Mutating a minibinder against a Mycolicibacterium anti-sigma factor

The target was an anti-sigma factor from Mycolicibacterium: MGHEEFFATPPCPGSRSVEIKVAARVENLATVRAVVAAIATSEDFDLDAVADLRLAVDEACTALIGAALPDAELLLVIDPREDALLITASTNHGGGAAVAPGTFSWHVMSSLVDEVTTQPPRDGAEQAGGAAISLLTRRASHLQ

The starting design was a 64-residue minibinder: SAELDRLIARLRERARREGDDHLLAVLEFSIGARDGKFPSASPPPYQVEVVGRILRRYARRLAR

Here is the predicted structure of the unmutated complex.
């Protein structure tokens, strides 16, 4: 039985969501950054917003990898919404050290995106899921 | 570093002049990181590097 079924539950993703799952290792972050940048660009975010989001995702994933057990996986759900792009990064094992308000990582992410939330690992069960971090970047207003 | 300190000073002056409360908050965080206020697994030179990148991005956007 693999560990992937124990990922923290992301918010209900829309039909245009993209999922990427990699081993929770720093070697895979280049791939994660490339996918995030491509999707944010296709969703019409400008170069500065794409760069900010890449850095925020890099910080979130680094924190999750640092807390993950050796065989854990990292899942990103990239969910374009009408007024925002929502990205949820999570592990399926470990990750007790989620980003908390007031930490360095929290402030980095909060400086780069509009909202940051965390989900601690699910409780109590021997196979409880891992932690999650959600990043929200709002779209610029458009005239009709 | 002296480069970071000059960048902070420049952005702070602009943020105060324009009433940009978000940038003022980012600057207060950046000053705190420079001054070692955030104990964490990240070593202080890494923290300074990261806030430098953030502030340089703000500077580029404001120059446009």
């Amino acid at each position: 039985m693999g560990h992937e079924e124990f990922f923290a539950t992301p918010p209900c993703p829309g039909s245009r969501s993209v999922e990427i799952k990699v081993a929770a290792r720093v070697e895979n972050l280049a791939t994660v950054r490339a996918v995030v940048a491509a999707i944010a660009t296709s969703e019409d975010f400008d170069l500065d917003a794409v760069a900010d989001l890449r850095l925020a995702v890099d910080e979130a994933c680094t924190a999750l990898i640092g807390a993950a057990l050796p065989d854990a996986e990292l899942l990103l759900v990239i969910d374009p919404r009408e007024d925002a792009l929502l990205i949820t990064a999570s592990t399926n094992h470990g990750g007790g050290a989620a980003v908390a308000p007031g930490t360095f990582s929290w402030h980095v992410m909060s400086s780069l995106v509009d909202e940051v939330t965390t989900q601690p690992p699910r409780d109590g069960a021997e196979q409880a899921g891992g932690a999650a971090i959600s990043l929200l970047t709002r779209r610029a207003s458009h005239l009709q | 570093s002296a480069e970071l300190d000059r960048l902070i000073a420049r952005l702070r002056e602009r943020a105060r002049r324009e009433g940009d409360d978000h940038l003022l908050a980012v600057l207060e965080f950046s000053i705190g990181a420079r001054d070692g206020k955030f104990p964490s697994a990240s070593p202080p030179p890494y923290q300074v590097e990261v806030v430098g990148r953030i502030l340089r991005r703000y500077a580029r956007r404001l120059a446009r």

Every structure and binding effect described here, however plausible, was computed rather than measured.

The first mutant, K37R+S42R, outperformed the starting design in silico and became the incumbent, the base for further mutations. In a binder loop, Ser42 had made no lasting contact, whereas Arg42 formed salt bridges with the target's Asp58 and Glu59, hydrogen-bonded to Thr62 and lay against Thr62 and Phe104. Binder position 37 engaged nothing before or after, so the gain probably came from a long, positive side chain reaching this acidic patch.

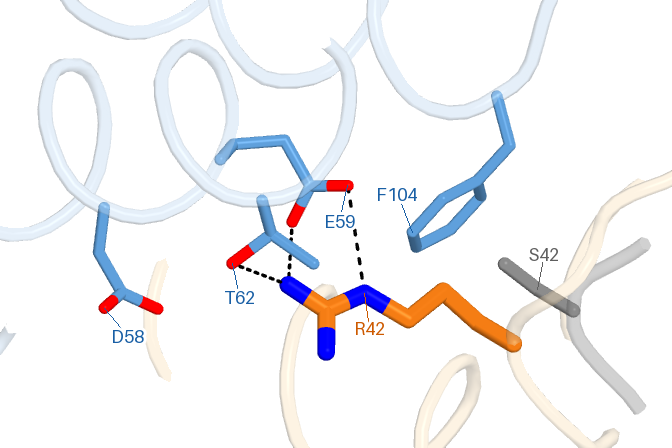
S42R beside target Asp58, Glu59, Thr62 and Phe104, with the old side chain gray, the new one orange and target residues blue. The close-ups each come from a single predicted structure, whose polar contacts are dashed; the text counts only contacts that most of the models share.

Q47F+R64Y underperformed the incumbent by a wide margin. In the binder's third helix, Phe47 met target Phe104 as glutamine had, while Tyr64 gave up the terminal arginine's faint contact with target Asp48. The binder shifted, and its Phe29, Phe38 and Arg42 lost touch with target Val108, His107 and Phe104, respectively, which may have outweighed new contacts elsewhere.

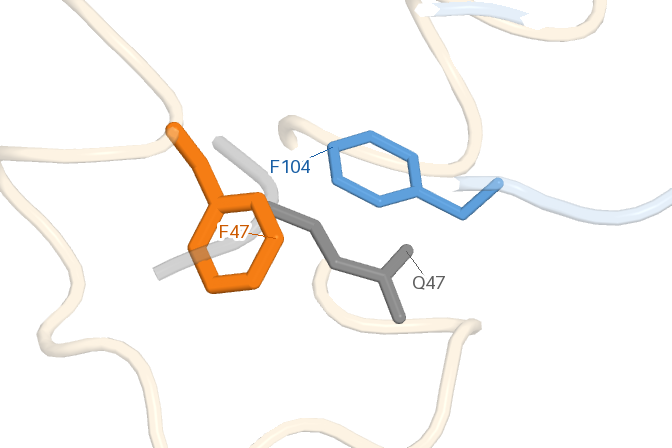
Q47F next to the target's Phe104.

V26I+V50A also fell far short. The binder's Val50, in the third helix, had nestled among target Leu55, Phe104 and Val108, but alanine reached only Leu55. In the second helix, residue 26 traded target Ser111 for Val108 as the binder moved. Alanine may have been too small to fill the hydrophobic center of the interface.

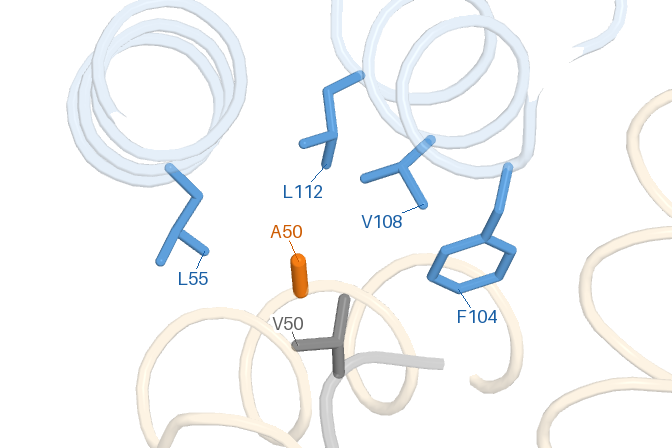
V50A among target Leu55, Phe104, Val108 and Leu112.

With Y46L+Y58F, the design underperformed badly. Both mutations removed hydroxyl groups from the third helix, erasing the hydrogen bonds from Tyr46 to target Glu59 and from Tyr58 to the backbone of target Ser111. The binder settled differently, with Leu46 against target Arg33 and Leu55, suggesting that the tyrosines had helped hold it in register.

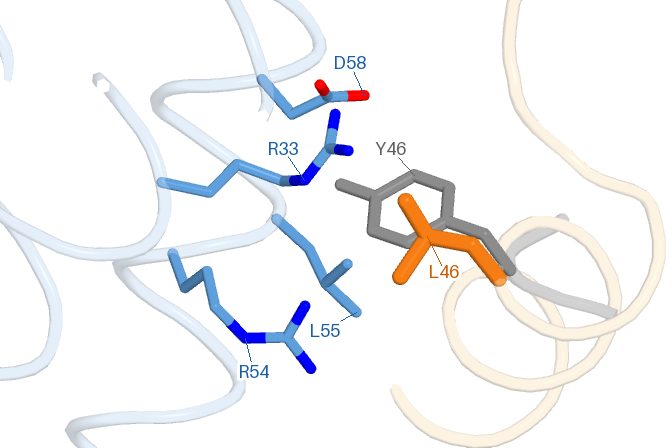
Y46L near target Arg33, Arg54, Leu55 and Asp58, with the old binder overlaid on the new pose.

Q47M+R64K trailed far behind the incumbent. Met47 still touched target Phe104, but the binder's Arg42 and Val50 no longer did, and Lys64 lost the arginine's slight contact with target Asp48. Glutamine may fit this spot better than either hydrophobic replacement, although Arg64 had changed on both occasions too.

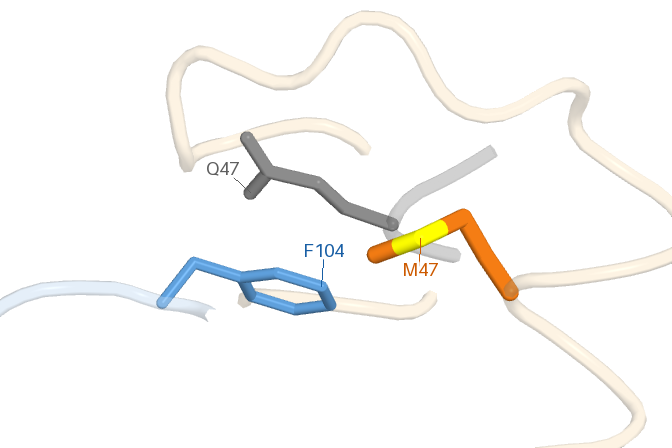
Q47M alongside target Phe104.

V26I+F38I underperformed heavily in silico. The binder's loop residue Phe38 had spanned target Phe104 and His107, whereas isoleucine kept only Phe104. Ile26 merely grazed target Ser111, where valine had rested, and binder Phe29 lost target Val108. A flat ring may cover this aromatic surface better than a branched side chain.

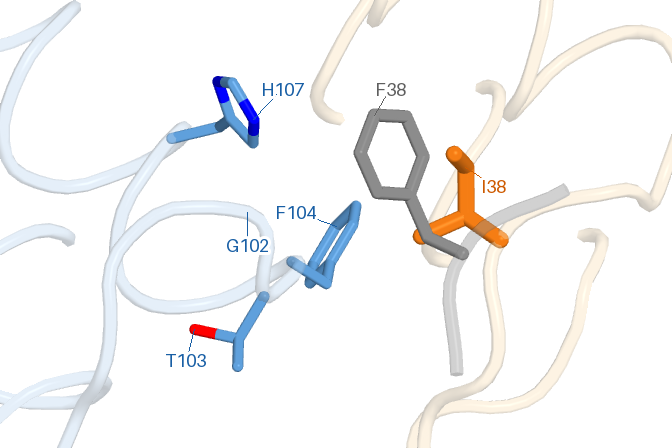
F38I with target Gly102, Thr103, Phe104 and His107.

A33N+V50M fared far worse than the incumbent, and the complex could not be modelled reliably. Ala33, in the binder's second helix, had sat against target Phe104, which Val50 also touched along with target Leu55 and Val108. A polar asparagine or a longer methionine might have disturbed that close fit.

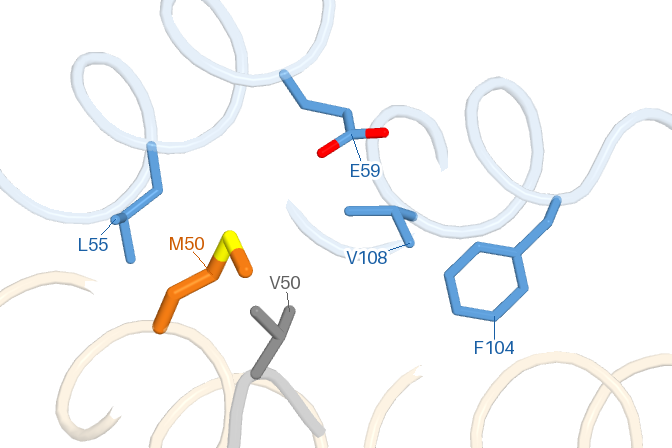
V50M amid target Leu55, Glu59, Phe104 and Val108.

The incumbent also far outperformed A33I+S40W. The binder's loop residue Ser40 had only brushed target Phe104, while tryptophan leaned on it and hydrogen-bonded to target Glu59. Ile33 kept alanine's contact with that same phenylalanine. However, the binder moved, its Tyr46 switched from target Glu59 to Asp58, and its Phe38 and Arg42 lost contacts. The added bulk seems to have displaced useful interactions.

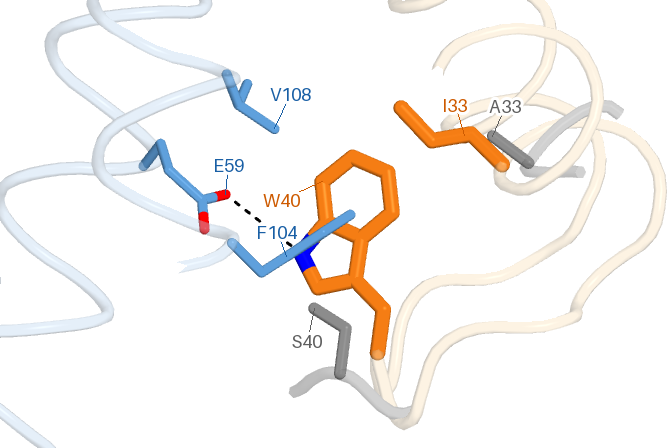
S40W and A33I near target Glu59, Phe104 and Val108, with the old binder overlaid on the new pose.

F29Y+R42K underperformed severely, leaving no trustworthy binding arrangement. Phe29, in the binder's second helix, had covered target Phe104, His107 and Val108, where an added hydroxyl could be costly to bury. Lys42 kept the positive charge but lacked the broad guanidinium group with which arginine had engaged target Asp58, Glu59 and Thr62. Either conservative change could have been responsible.

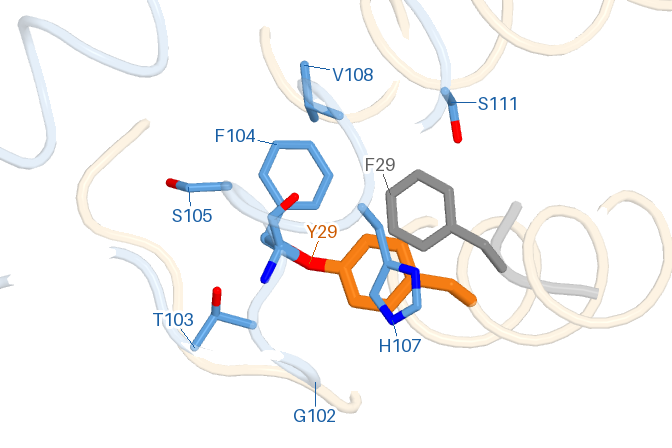
F29Y beside target residues including Phe104, His107, Val108 and Ser111.

R42Y+Q47W likewise lost to the incumbent by a large margin, and its placement was uncertain. Tyrosine could not reproduce Arg42's salt bridges to target Asp58 and Glu59, and tryptophan may have been too large for the space Gln47 had occupied beside target Phe104.

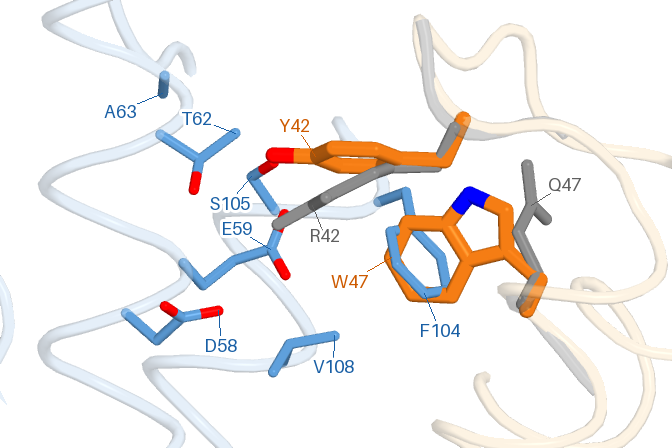
R42Y and Q47W laid onto the earlier design's pose, near target Asp58, Glu59, Thr62 and Phe104.

F29I+R60N greatly underperformed as well. It removed the binder's ring from target Phe104, His107 and Val108, along with the third-helix charge that had paired with target Asp48. Both losses plausibly mattered, but there was no dependable model of what the replacements did.

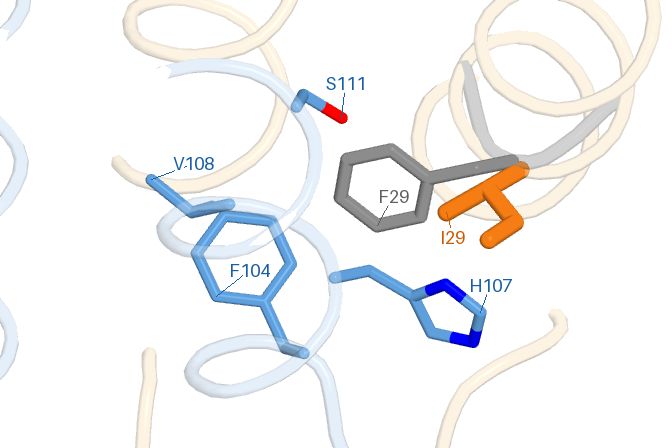
F29I laid onto the earlier design's pose, near target Phe104, His107, Val108 and Ser111.

H22R+R53Q outperformed the incumbent in silico, and both mutations were carried forward. In the binder's second helix, His22 had only skimmed target Ser110. Arg22 hydrogen-bonded to the backbone of target Ser110 and Val113 and formed a salt bridge with Asp114, a natural role for a long, positive hydrogen-bond donor. Binder residue 53 grazed target Leu55 before and after, making Arg22 the likelier source of the gain.

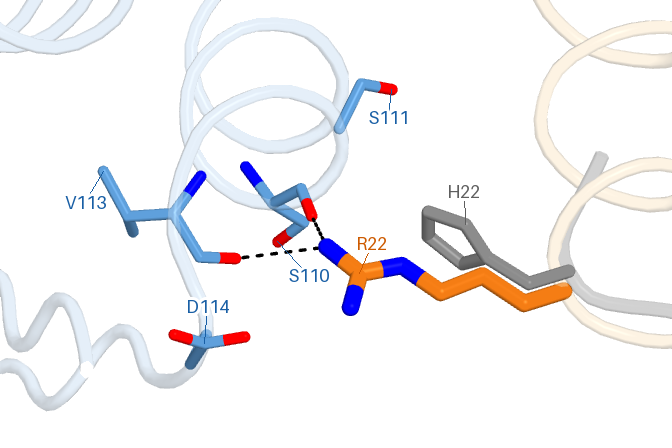
H22R with target Ser110, Ser111, Val113 and Asp114.

V26I+S40T underperformed the new incumbent. Ile26 kept valine's contact with target Ser111, and Thr40 sat more fully against target Phe104 than serine had. However, binder Tyr58 lost its hydrogen bond to the target's Ser111 backbone, perhaps because the larger isoleucine disturbed that corner.

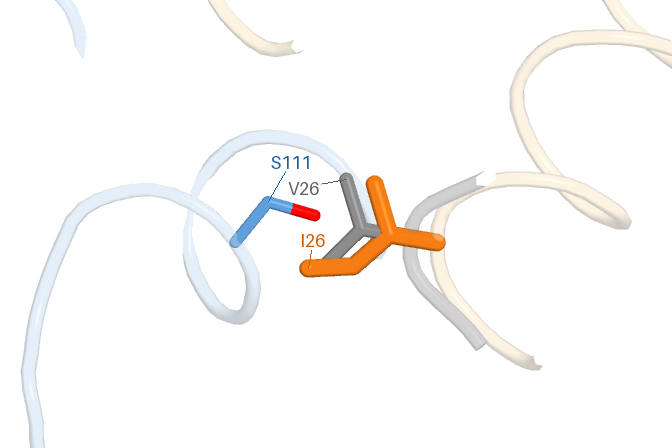
V26I next to target Ser111.

E13A+S30V also came out behind. Neither position, in the binder's first and second helices respectively, held on to the target before or after. Binder Pro39 and Ser40 even gained interactions with target Phe104, so the contacts did not explain the result.

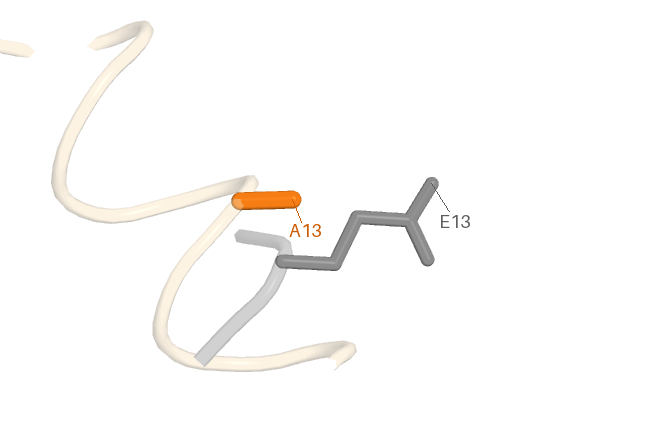
E13A, with no target residue near enough to draw.

Y46H+V50A underperformed sharply and yielded no reliable complex. The binder's Tyr46 had hydrogen-bonded to target Glu59 and lain against Phe104, a reach the shorter histidine might not match. Alanine again shrank the side chain that had met target Leu55, Phe104 and Val108, probably loosening the fit.

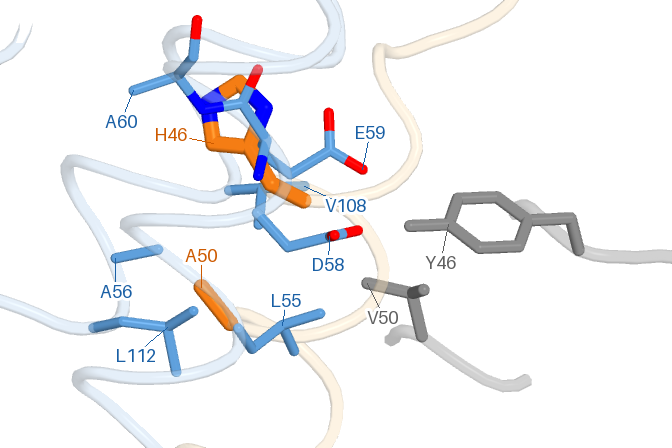
Y46H and V50A laid onto the earlier design's pose, near target Leu55, Asp58, Glu59, Val108 and Leu112.

S40T+P45A roughly tied with the incumbent and was not kept. Thr40 again made fuller contact with target Phe104, while position 45, in the third helix, stayed off the target. Gains elsewhere, including a hydrogen bond from binder Arg42 to target Ser105, may have been offset by losses such as binder Arg22's links to target Val113 and Asp114.

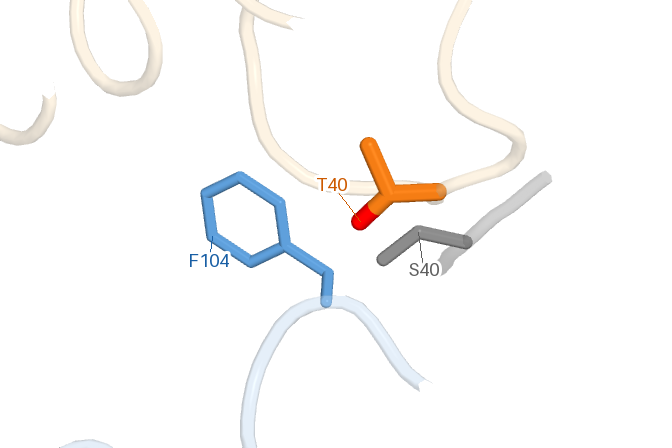
S40T beside the target's Phe104.

For R42E+I54Y, the result was far below the incumbent, with no convincing placement on the target. Glutamate put a negative charge where arginine had paired with target Asp58 and Glu59, which would be expected to repel it. In the third helix, tyrosine may also have overfilled Ile54's niche among target Val108, Ser111 and Leu112.

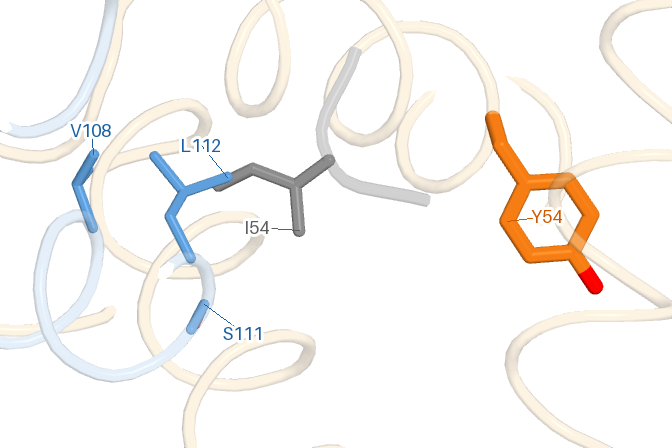
I54Y laid onto the earlier design's pose, near target Val108, Ser111 and Leu112.

F29L+Q47V underperformed by a wide margin, and its binding geometry was unresolved. Leucine was hydrophobic but lacked the ring that had spanned target Phe104, His107 and Val108. Valine was shorter than the glutamine that had reached target Phe104. Shape, beyond hydrophobicity alone, seems to have mattered here.

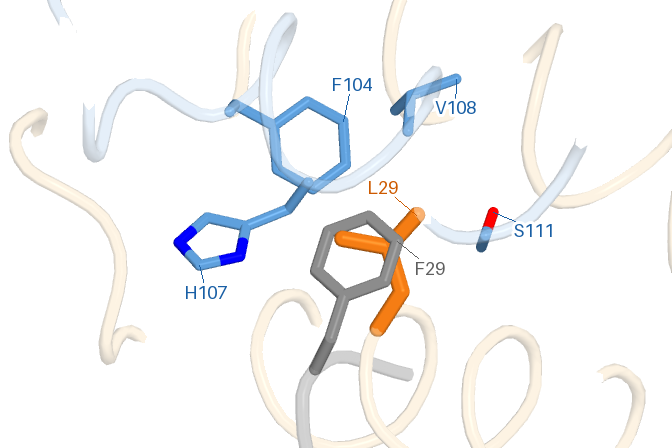
F29L with target Phe104, His107, Val108 and Ser111.

The best design overall carried H22R+K37R+S42R+R53Q. It far outperformed the starting design in silico and had a confidently predicted interface.

Its sequence was: SAELDRLIARLRERARREGDDRLLAVLEFSIGARDGRFPSARPPPYQVEVVGQILRRYARRLAR

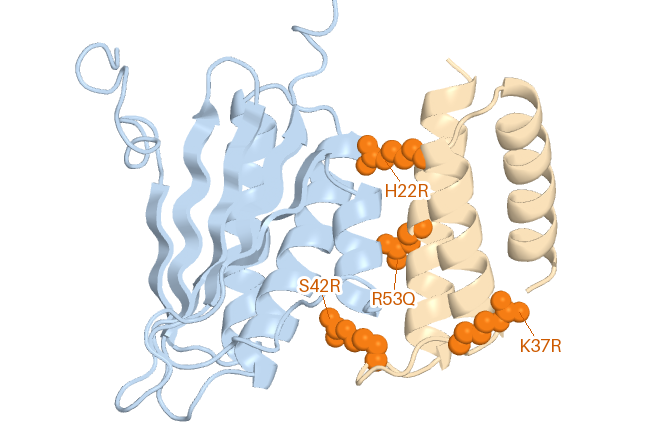
The whole final complex, with the target pale blue, the binder pale orange and side chains that differ from the start as orange spheres.

The predictions favored a binder that closely covered the target's Leu55, Phe104, His107, Val108 and Leu112. That meant aromatic rings at binder positions 29 and 38, medium-sized branched side chains at Val50 and Ile54, and Gln47 beside target Phe104. Nearby, binder Val26 rested on target Ser111, while the binder's Tyr46 and Tyr58 supplied hydrogen bonds to target Glu59 and the Ser111 backbone.

Around that center, the predictions favored arginines that could reach the target's acidic residues. Binder Arg42 met target Asp58 and Glu59, and binder Arg22 met target Asp114 and the adjacent backbone. The binder's Arg57 and Arg61 paired with target Asp52, and its Arg60 with target Asp48. Both improved mutants placed an arginine where the old residue had made little or no contact, while leaving the center intact.

The predictions disfavored mutants that replaced the central phenylalanines, resized the snug aliphatic residues, made Gln47 hydrophobic, removed the tyrosine hydroxyls or gave up Arg42, even when new contacts appeared elsewhere. Because the mutations came in pairs, each of these single-position preferences remains an inference.